# Editing a minibinder against TusB

The target is the sulfurtransferase TusB from Pseudomonadota.

Target sequence: MILHTVNKSPSTSNTLQECLYSASSGDSVLFIEDGVYGATSAFKERLRDDLSYFVLQNDAAARGLSACLLTGQCQPVDYSGFVELTEQADSVCSWF

Starting binder: GPSISVEFKKVGDKFKALVRDASRPDEVVEYDVTVKDNTVTLTNPDSGEVMELRGQLLPTHPKKGRLVYAFSELKIVKQ

Folding the sequences together gives this model.
Amino acid sequence: MILHTVNKSPSTSNTLQECLYSASSGDSVLFIEDGVYGATSAFKERLRDDLSYFVLQNDAAARGLSACLLTGQCQPVDYSGFVELTEQADSVCSWF
Amino acid sequence: GPSISVEFKKVGDKFKALVRDASRPDEVVEYDVTVKDNTVTLTNPDSGEVMELRGQLLPTHPKKGRLVYAFSELKIVKQ
Repeated sequence: MILHTVNKSPSTSNTLQECLYSASSGDSVLFIEDGVYGATSAFKERLRDDLSYFVLQNDAAARGLSACLLTGQCQPVDYSGFVELTEQADSVCSWF
Repeated sequence: GPSISVEFKKVGDKFKALVRDASRPDEVVEYDVTVKDNTVTLTNPDSGEVMELRGQLLPTHPKKGRLVYAFSELKIVKQ
């Protein structure tokens, strides 16, 4: 299981789509920085149902997105949760 | 331009980075990893190319063999 981190908005780049094309079933995706827009209802149809999704709370709150998050599909995590995800993963893949 | 992905793997007591350009997903380049403060440096041992990753250092257990940074920037600093 790989933990992918995505830092770019799906409205400004193809990074999320490229990550989702590359991910294997059972992988996790953590949205960080501008990537947190990928955890909103506007982009829910782009997400795969065979992956686990997480969003960094601090980055979502900084962008005013806390009320817009897909909480049923995307688990909010704090920095401790991010560390925990990294420790549970076999490897971490960062997207730029 | 196409995205770059960096996958970190522990090999023995060191880290390696597998770097891919999304436009060429079958081509993987392996870099040596050096960590100093809040900067992670990737060095291609064959070409000498150097990239610098910057990010927010998270509360982490680096002795568990994991790199835990919220990487925000990739910069080619040599070649």

All structures and binding changes described here are computed predictions, not experimental observations.

## Step 1: E73R+L74F

In the binder's sixth strand, L74 rests against target F96, which E73 only grazes. What is the expected binding outcome of E73R+L74F?

Result: Probably greatly diminished binding, so the starting design remains the parent, the best design so far. The variant has no reliable bound structure. A rigid ring at 74 may crowd F96, but the charge reversal at 73 could also be responsible.

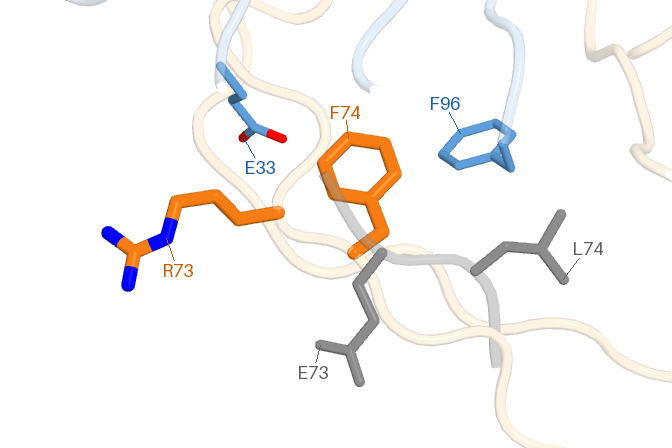
E73R+L74F laid onto the parent's pose near target E33 and F96, with old side chains gray, new ones orange and target residues blue. Dashes in these pictures mark polar contacts in a single prediction; some don't hold up in repeat predictions, and the text doesn't count them.

## Step 2: F8L

F8, in the binder's first strand, makes a backbone-to-backbone hydrogen bond with target V92. Is F8L worth synthesizing for tighter binding?

Result: Yes, likely worth it. Predicted binding improves, and F8L joins the parent. The backbone bond persists, so the contacts do not explain the gain; the smaller leucine may simply fit more easily beside the paired strands.

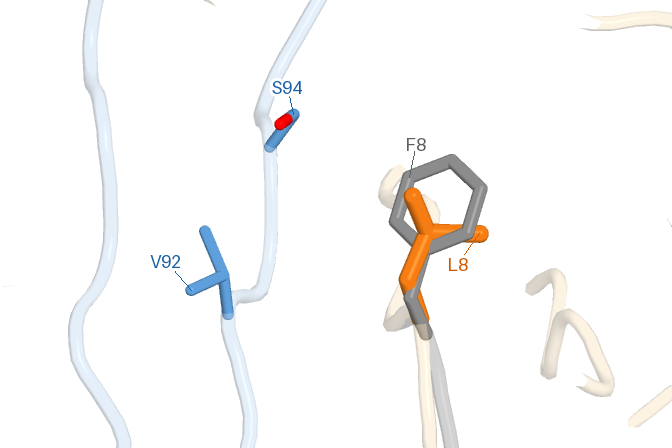
F8L beside target V92 and S94.

## Step 3: E7D+E73D

Binder E7, in the first strand, hydrogen-bonds to target S91 and lies against S91 and C93. Binder E73 skims target F96. Would E7D+E73D help or hurt the interaction?

Result: It is predicted to hurt badly, and the parent stays. No dependable complex emerges. Both swaps keep the charge but shorten the side chain, so lost reach or aspartate's poor fit in strands may be the cause.

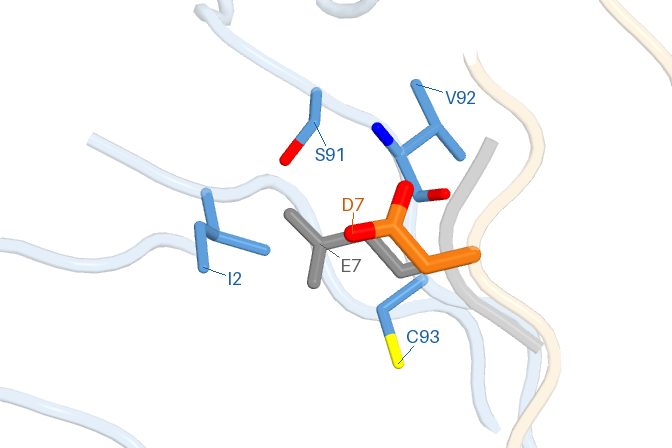
E7D near target I2, S91, V92 and C93.

## Step 4: S72A

S72, in the binder's sixth strand, touches target E33 and hydrogen-bonds through its backbone to target N7. What is the expected outcome of S72A?

Result: Probably diminished binding, so serine stays. Alanine keeps both contacts, but it lacks the hydroxyl, which plausibly suits the acidic E33 better than a bare methyl group does.

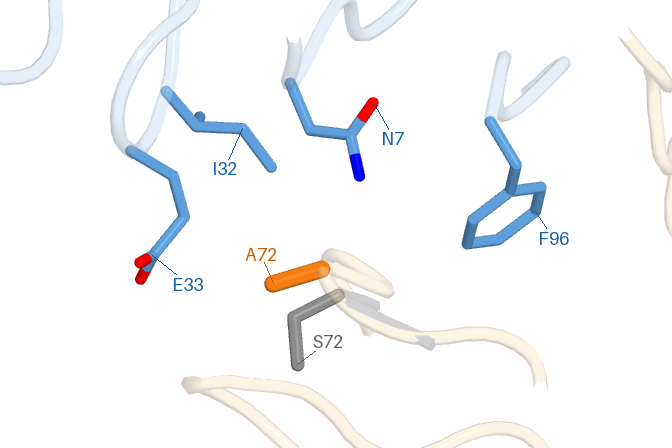
S72A among target N7, I32, E33 and F96.

## Step 5: E7N+S72R

Binder E7 meets target S91 and C93, while binder S72 meets target N7 and E33. Is E7N+S72R worth making if the goal is tighter binding?

Result: No, it is predicted to bind worse, and neither swap is kept. The new asparagine still bonds to S91 and touches C93. The arginine loses the backbone bond to target N7 and only brushes E33, suggesting it is too large here despite its complementary charge. Either swap could contribute.

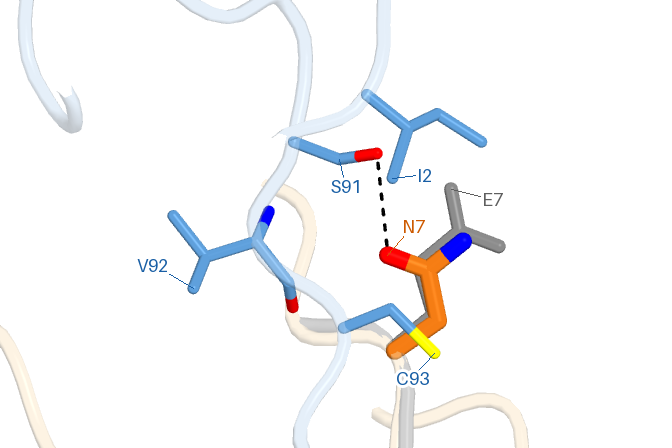
E7N near target I2, S91, V92 and C93.

## Step 6: L57P+A70M

L57, in the binder's fifth strand, has no lasting contact with the target. A70, in the sixth, sits against target F82. Would L57P+A70M help or hurt?

Result: It is predicted to help, and both swaps enter the parent. P57 still makes no steady contact, while M70 reaches target I32, L56, Y79 and F82. Binder L58 also gains contact with target V83. The long, flexible methionine probably fills a hydrophobic patch that alanine hardly reaches, although its effect cannot be separated from the proline's.

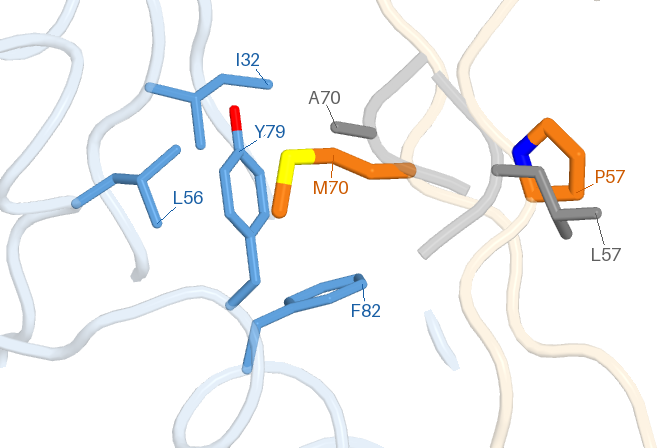
L57P+A70M with target I32, L56, Y79 and F82.

## Step 7: T60D+H61A

In the binder's helix, T60 makes no steady target contact, and H61 only grazes target E87. What is the expected binding outcome of T60D+H61A?

Result: Probably improved binding, and both swaps carry forward. D60 rests on target S80 and hydrogen-bonds to its backbone, while A61 skims target V83. Target Y79 gains contact with binder P59 and loses it with binder M70. Aspartate is a good acceptor for backbone NH groups and may anchor the helix, though removing the histidine could also help.

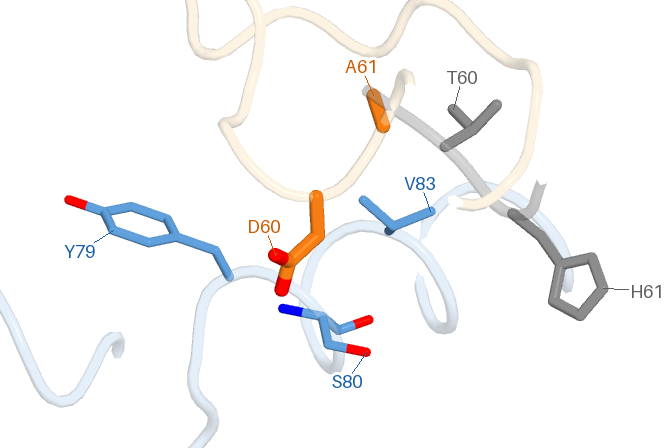
T60D+H61A near target Y79, S80 and V83, with the old binder laid onto the new pose.

## Step 8: E7M

Binder E7 lies along target S91 and C93, hydrogen-bonding to the serine. Is E7M worth synthesizing for tighter binding?

Result: No, weaker binding is expected, so glutamate stays. Methionine touches target I2 as well as S91 and C93, but the hydrogen bond disappears, as does binder V68's contact with target V83. The added hydrophobic contact apparently does not repay those losses.

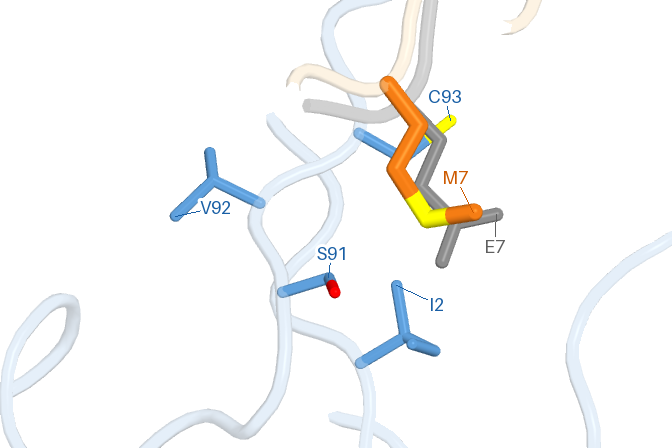
E7M beside target I2, S91, V92 and C93.

## Step 9: L53M+E73W

L53, in the binder's fifth strand, presses against target F96, which binder E73 touches only lightly. Would L53M+E73W help or hurt the interaction?

Result: It is predicted to hurt, and the parent is unchanged. M53 keeps the F96 contact, and W73 remains marginal despite its size. The contacts offer no explanation for the decline.

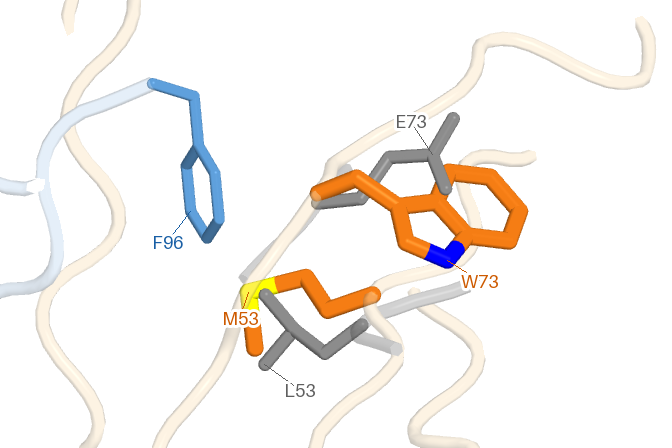
L53M+E73W around target F96.

## Step 10: D60N+L74G

Binder D60 bonds to the backbone of target S80, and binder L74 leans on target F96. What is the expected outcome of D60N+L74G?

Result: Probably greatly diminished binding, so both swaps are dropped. N60 disengages from the target, and G74 scarcely reaches F96. Binder F71 gains contact with target S94, but binder L53 and V68 lose target F96 and V83, respectively. A hydrogen bond that the parent now makes from S72 to target E33 also goes. Weakening two separate anchors may loosen the whole interface.

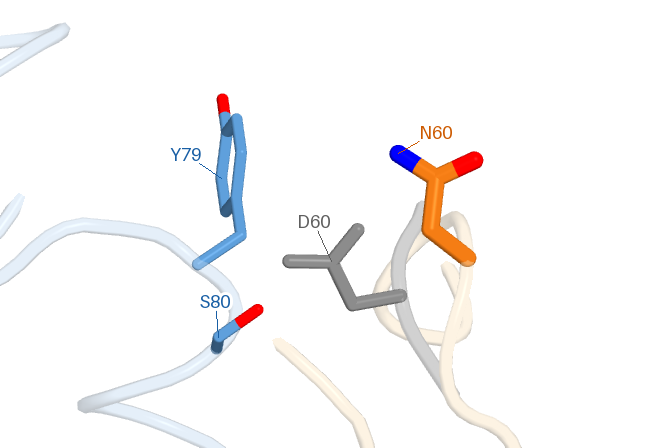
D60N beside target Y79 and S80.

## Step 11: S5G+V6M

In the binder's first strand, S5 lies against target W95, while V6 pairs backbones with target S94 and touches F96. Is S5G+V6M worth making for tighter binding?

Result: No, it is predicted to bind far worse, and the parent stays. M6 keeps valine's contacts, but G5 only skims target C93, S94 and W95. Binder S72 loses its bonds to target N7 and E33, with binder F71 taking up a backbone bond to N7, and binder V68 loses target V83. Glycine may make the strand too flexible, or methionine's length may displace its neighbors.

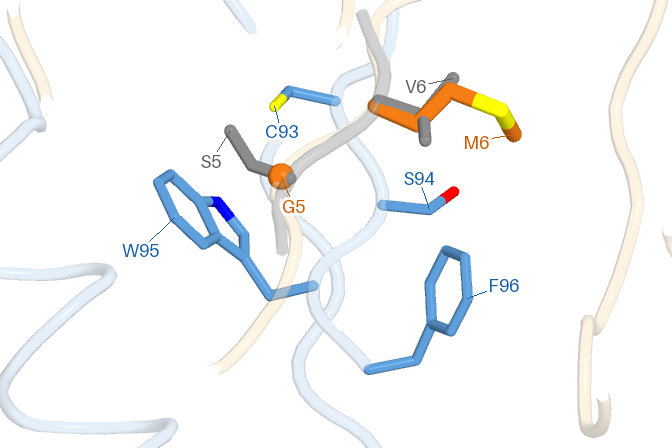
S5G+V6M along target C93, S94, W95 and F96.

## Step 12: A61E+F71D

A61, in the binder's helix, brushes target V83, and F71, in its sixth strand, rests on target F96. Would A61E+F71D help or hurt?

Result: It is expected to hurt severely, and neither swap is kept. The variant cannot be placed on the target with confidence. Burying a charge where an aromatic ring met F96 is a likely cause, though glutamate near the target's acidic E84 and E87 may add repulsion.

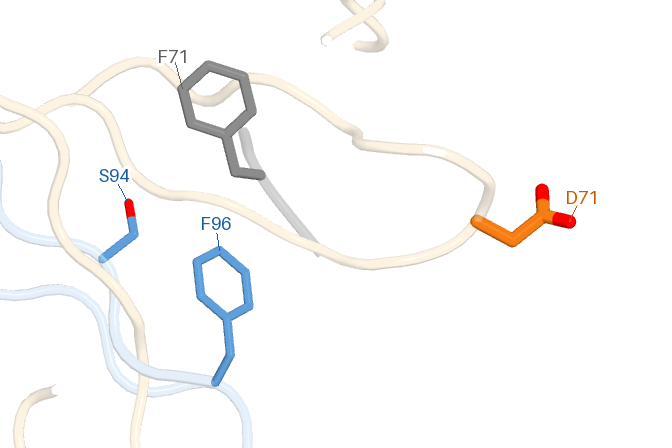
F71D near target S94 and F96, with the variant laid onto the parent's pose.

## Step 13: S3V+D60Y

S3, in a loop before the binder's first strand, hydrogen-bonds to target T15 and E18. Binder D60 bonds to the backbone of target S80. What is the expected binding outcome of S3V+D60Y?

Result: Probably diminished binding, so the parent stands. V3 nestles against target N14, T15, E18 and W95, and Y60 against target V83, but both positions lose their hydrogen bonds. Trading polar bonds for packing seems unfavorable at one site or both.

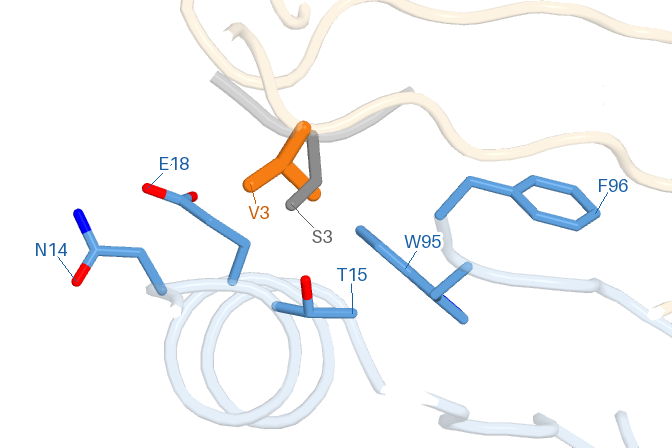
S3V among target N14, T15, E18, W95 and F96.

## Step 14: V6L+M70R

Binder V6 pairs with target S94 and touches F96. In the current parent, M70 contacts target I32, E33, L56 and F82. Is V6L+M70R worth synthesizing for tighter binding?

Result: No, far worse binding is predicted, and the swaps are discarded. No trustworthy bound arrangement is found. Arginine would bring a charge into a mostly hydrophobic patch, a cost that E33 may not offset, and leucine might also disturb the strand pairing.

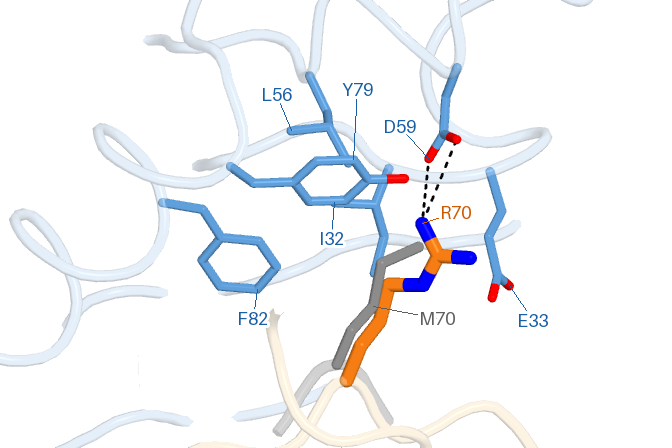
M70R with target I32, E33, L56, D59, Y79 and F82.

## Step 15: M70F

Binder M70 extends from the sixth strand to target I32, E33, L56 and F82. Would M70F help or hurt the interaction?

Result: It is predicted to hurt, so methionine stays. Phenylalanine keeps I32, E33 and L56 but loses F82. Shape appears to matter as well as hydrophobicity, since a rigid ring cannot bend into the site as methionine can.

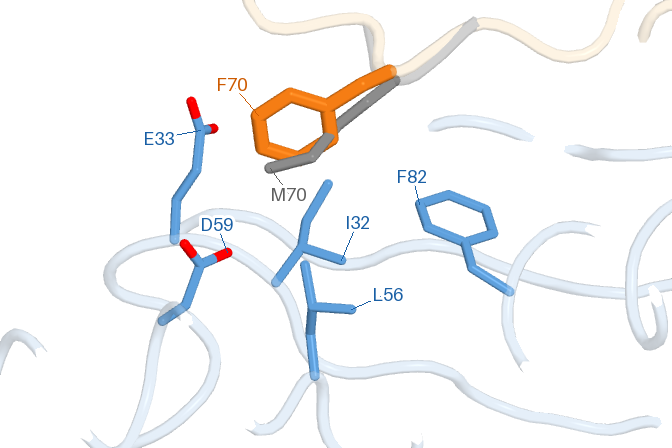
M70F with target I32, E33, L56, D59 and F82.

## Step 16: V6I

Binder V6 shares a backbone hydrogen bond with target S94 and sits against F96. What is the expected binding outcome of V6I?

Result: Probably diminished binding, and valine stays. The contacts are unchanged and do not explain the loss. Space may be tight, which would also fit the variants carrying methionine or leucine here, though each of those includes a second swap.

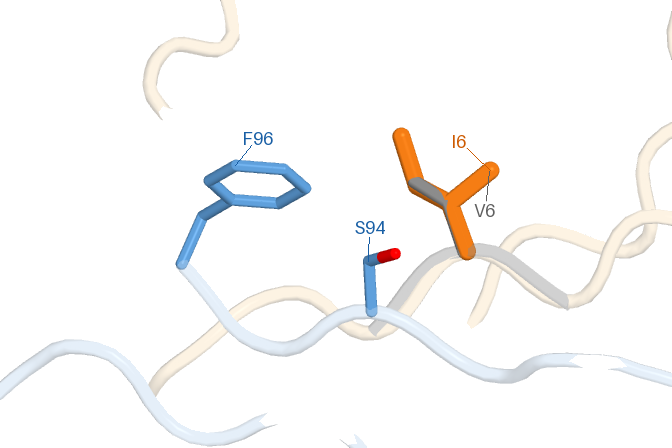
V6I beside target S94 and F96.

## The final design

The best design overall is the parent from step 7, carrying F8L+L57P+T60D+H61A+A70M. It is predicted to bind far better than the starting binder, and its interface is modelled with confidence.

Final sequence: GPSISVELKKVGDKFKALVRDASRPDEVVEYDVTVKDNTVTLTNPDSGEVMELRGQPLPDAPKKGRLVYMFSELKIVKQ

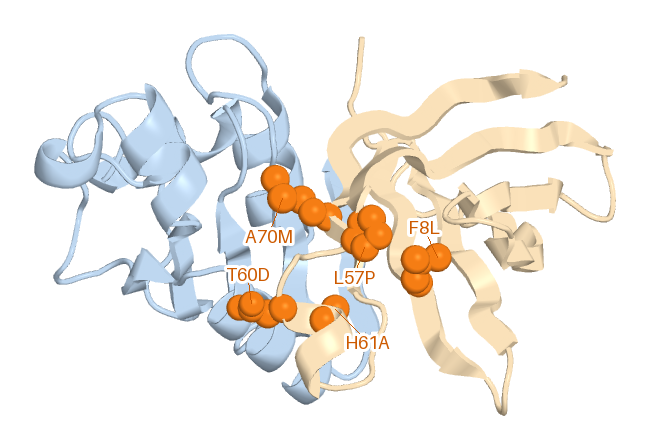
The whole final complex, with the target pale blue, the binder pale orange and side chains that differ from the start as orange spheres.

## What TusB wants from a binder

The predictions favor a binder strand whose backbone at positions 4, 6 and 8 pairs with target F96, S94 and V92. Side chains still matter along this strand: compact valine does best at 6, leucine beats phenylalanine at 8, and hydrogen-bonding glutamate is preferred at 7. Serine at 5 lies against target W95.

They also favor covering two hydrophobic areas. Binder V6, L53, F71 and L74 surround target F96. A flexible methionine at 70 reaches target I32, L56 and F82, while binder L58, P59 and V68 cover the adjoining target helix around Y79 and V83.

Small polar side chains are favored around these areas: serine at 3 for target T15 and E18, aspartate at 60 for the backbone of target S80, and serine at 72 for target E33. Binder K64 and R66 add salt bridges to target E84 and E87.

The predictions argue against charges at 70 or 71, a ring at 70, extra bulk at 6, glycine in the contacting strands, and giving up hydrogen bonds for hydrophobic contact. The preferences at 6, 7, 8, 70 and 72 have support from single swaps; the others rest on paired swaps or modelled contacts alone and are less certain.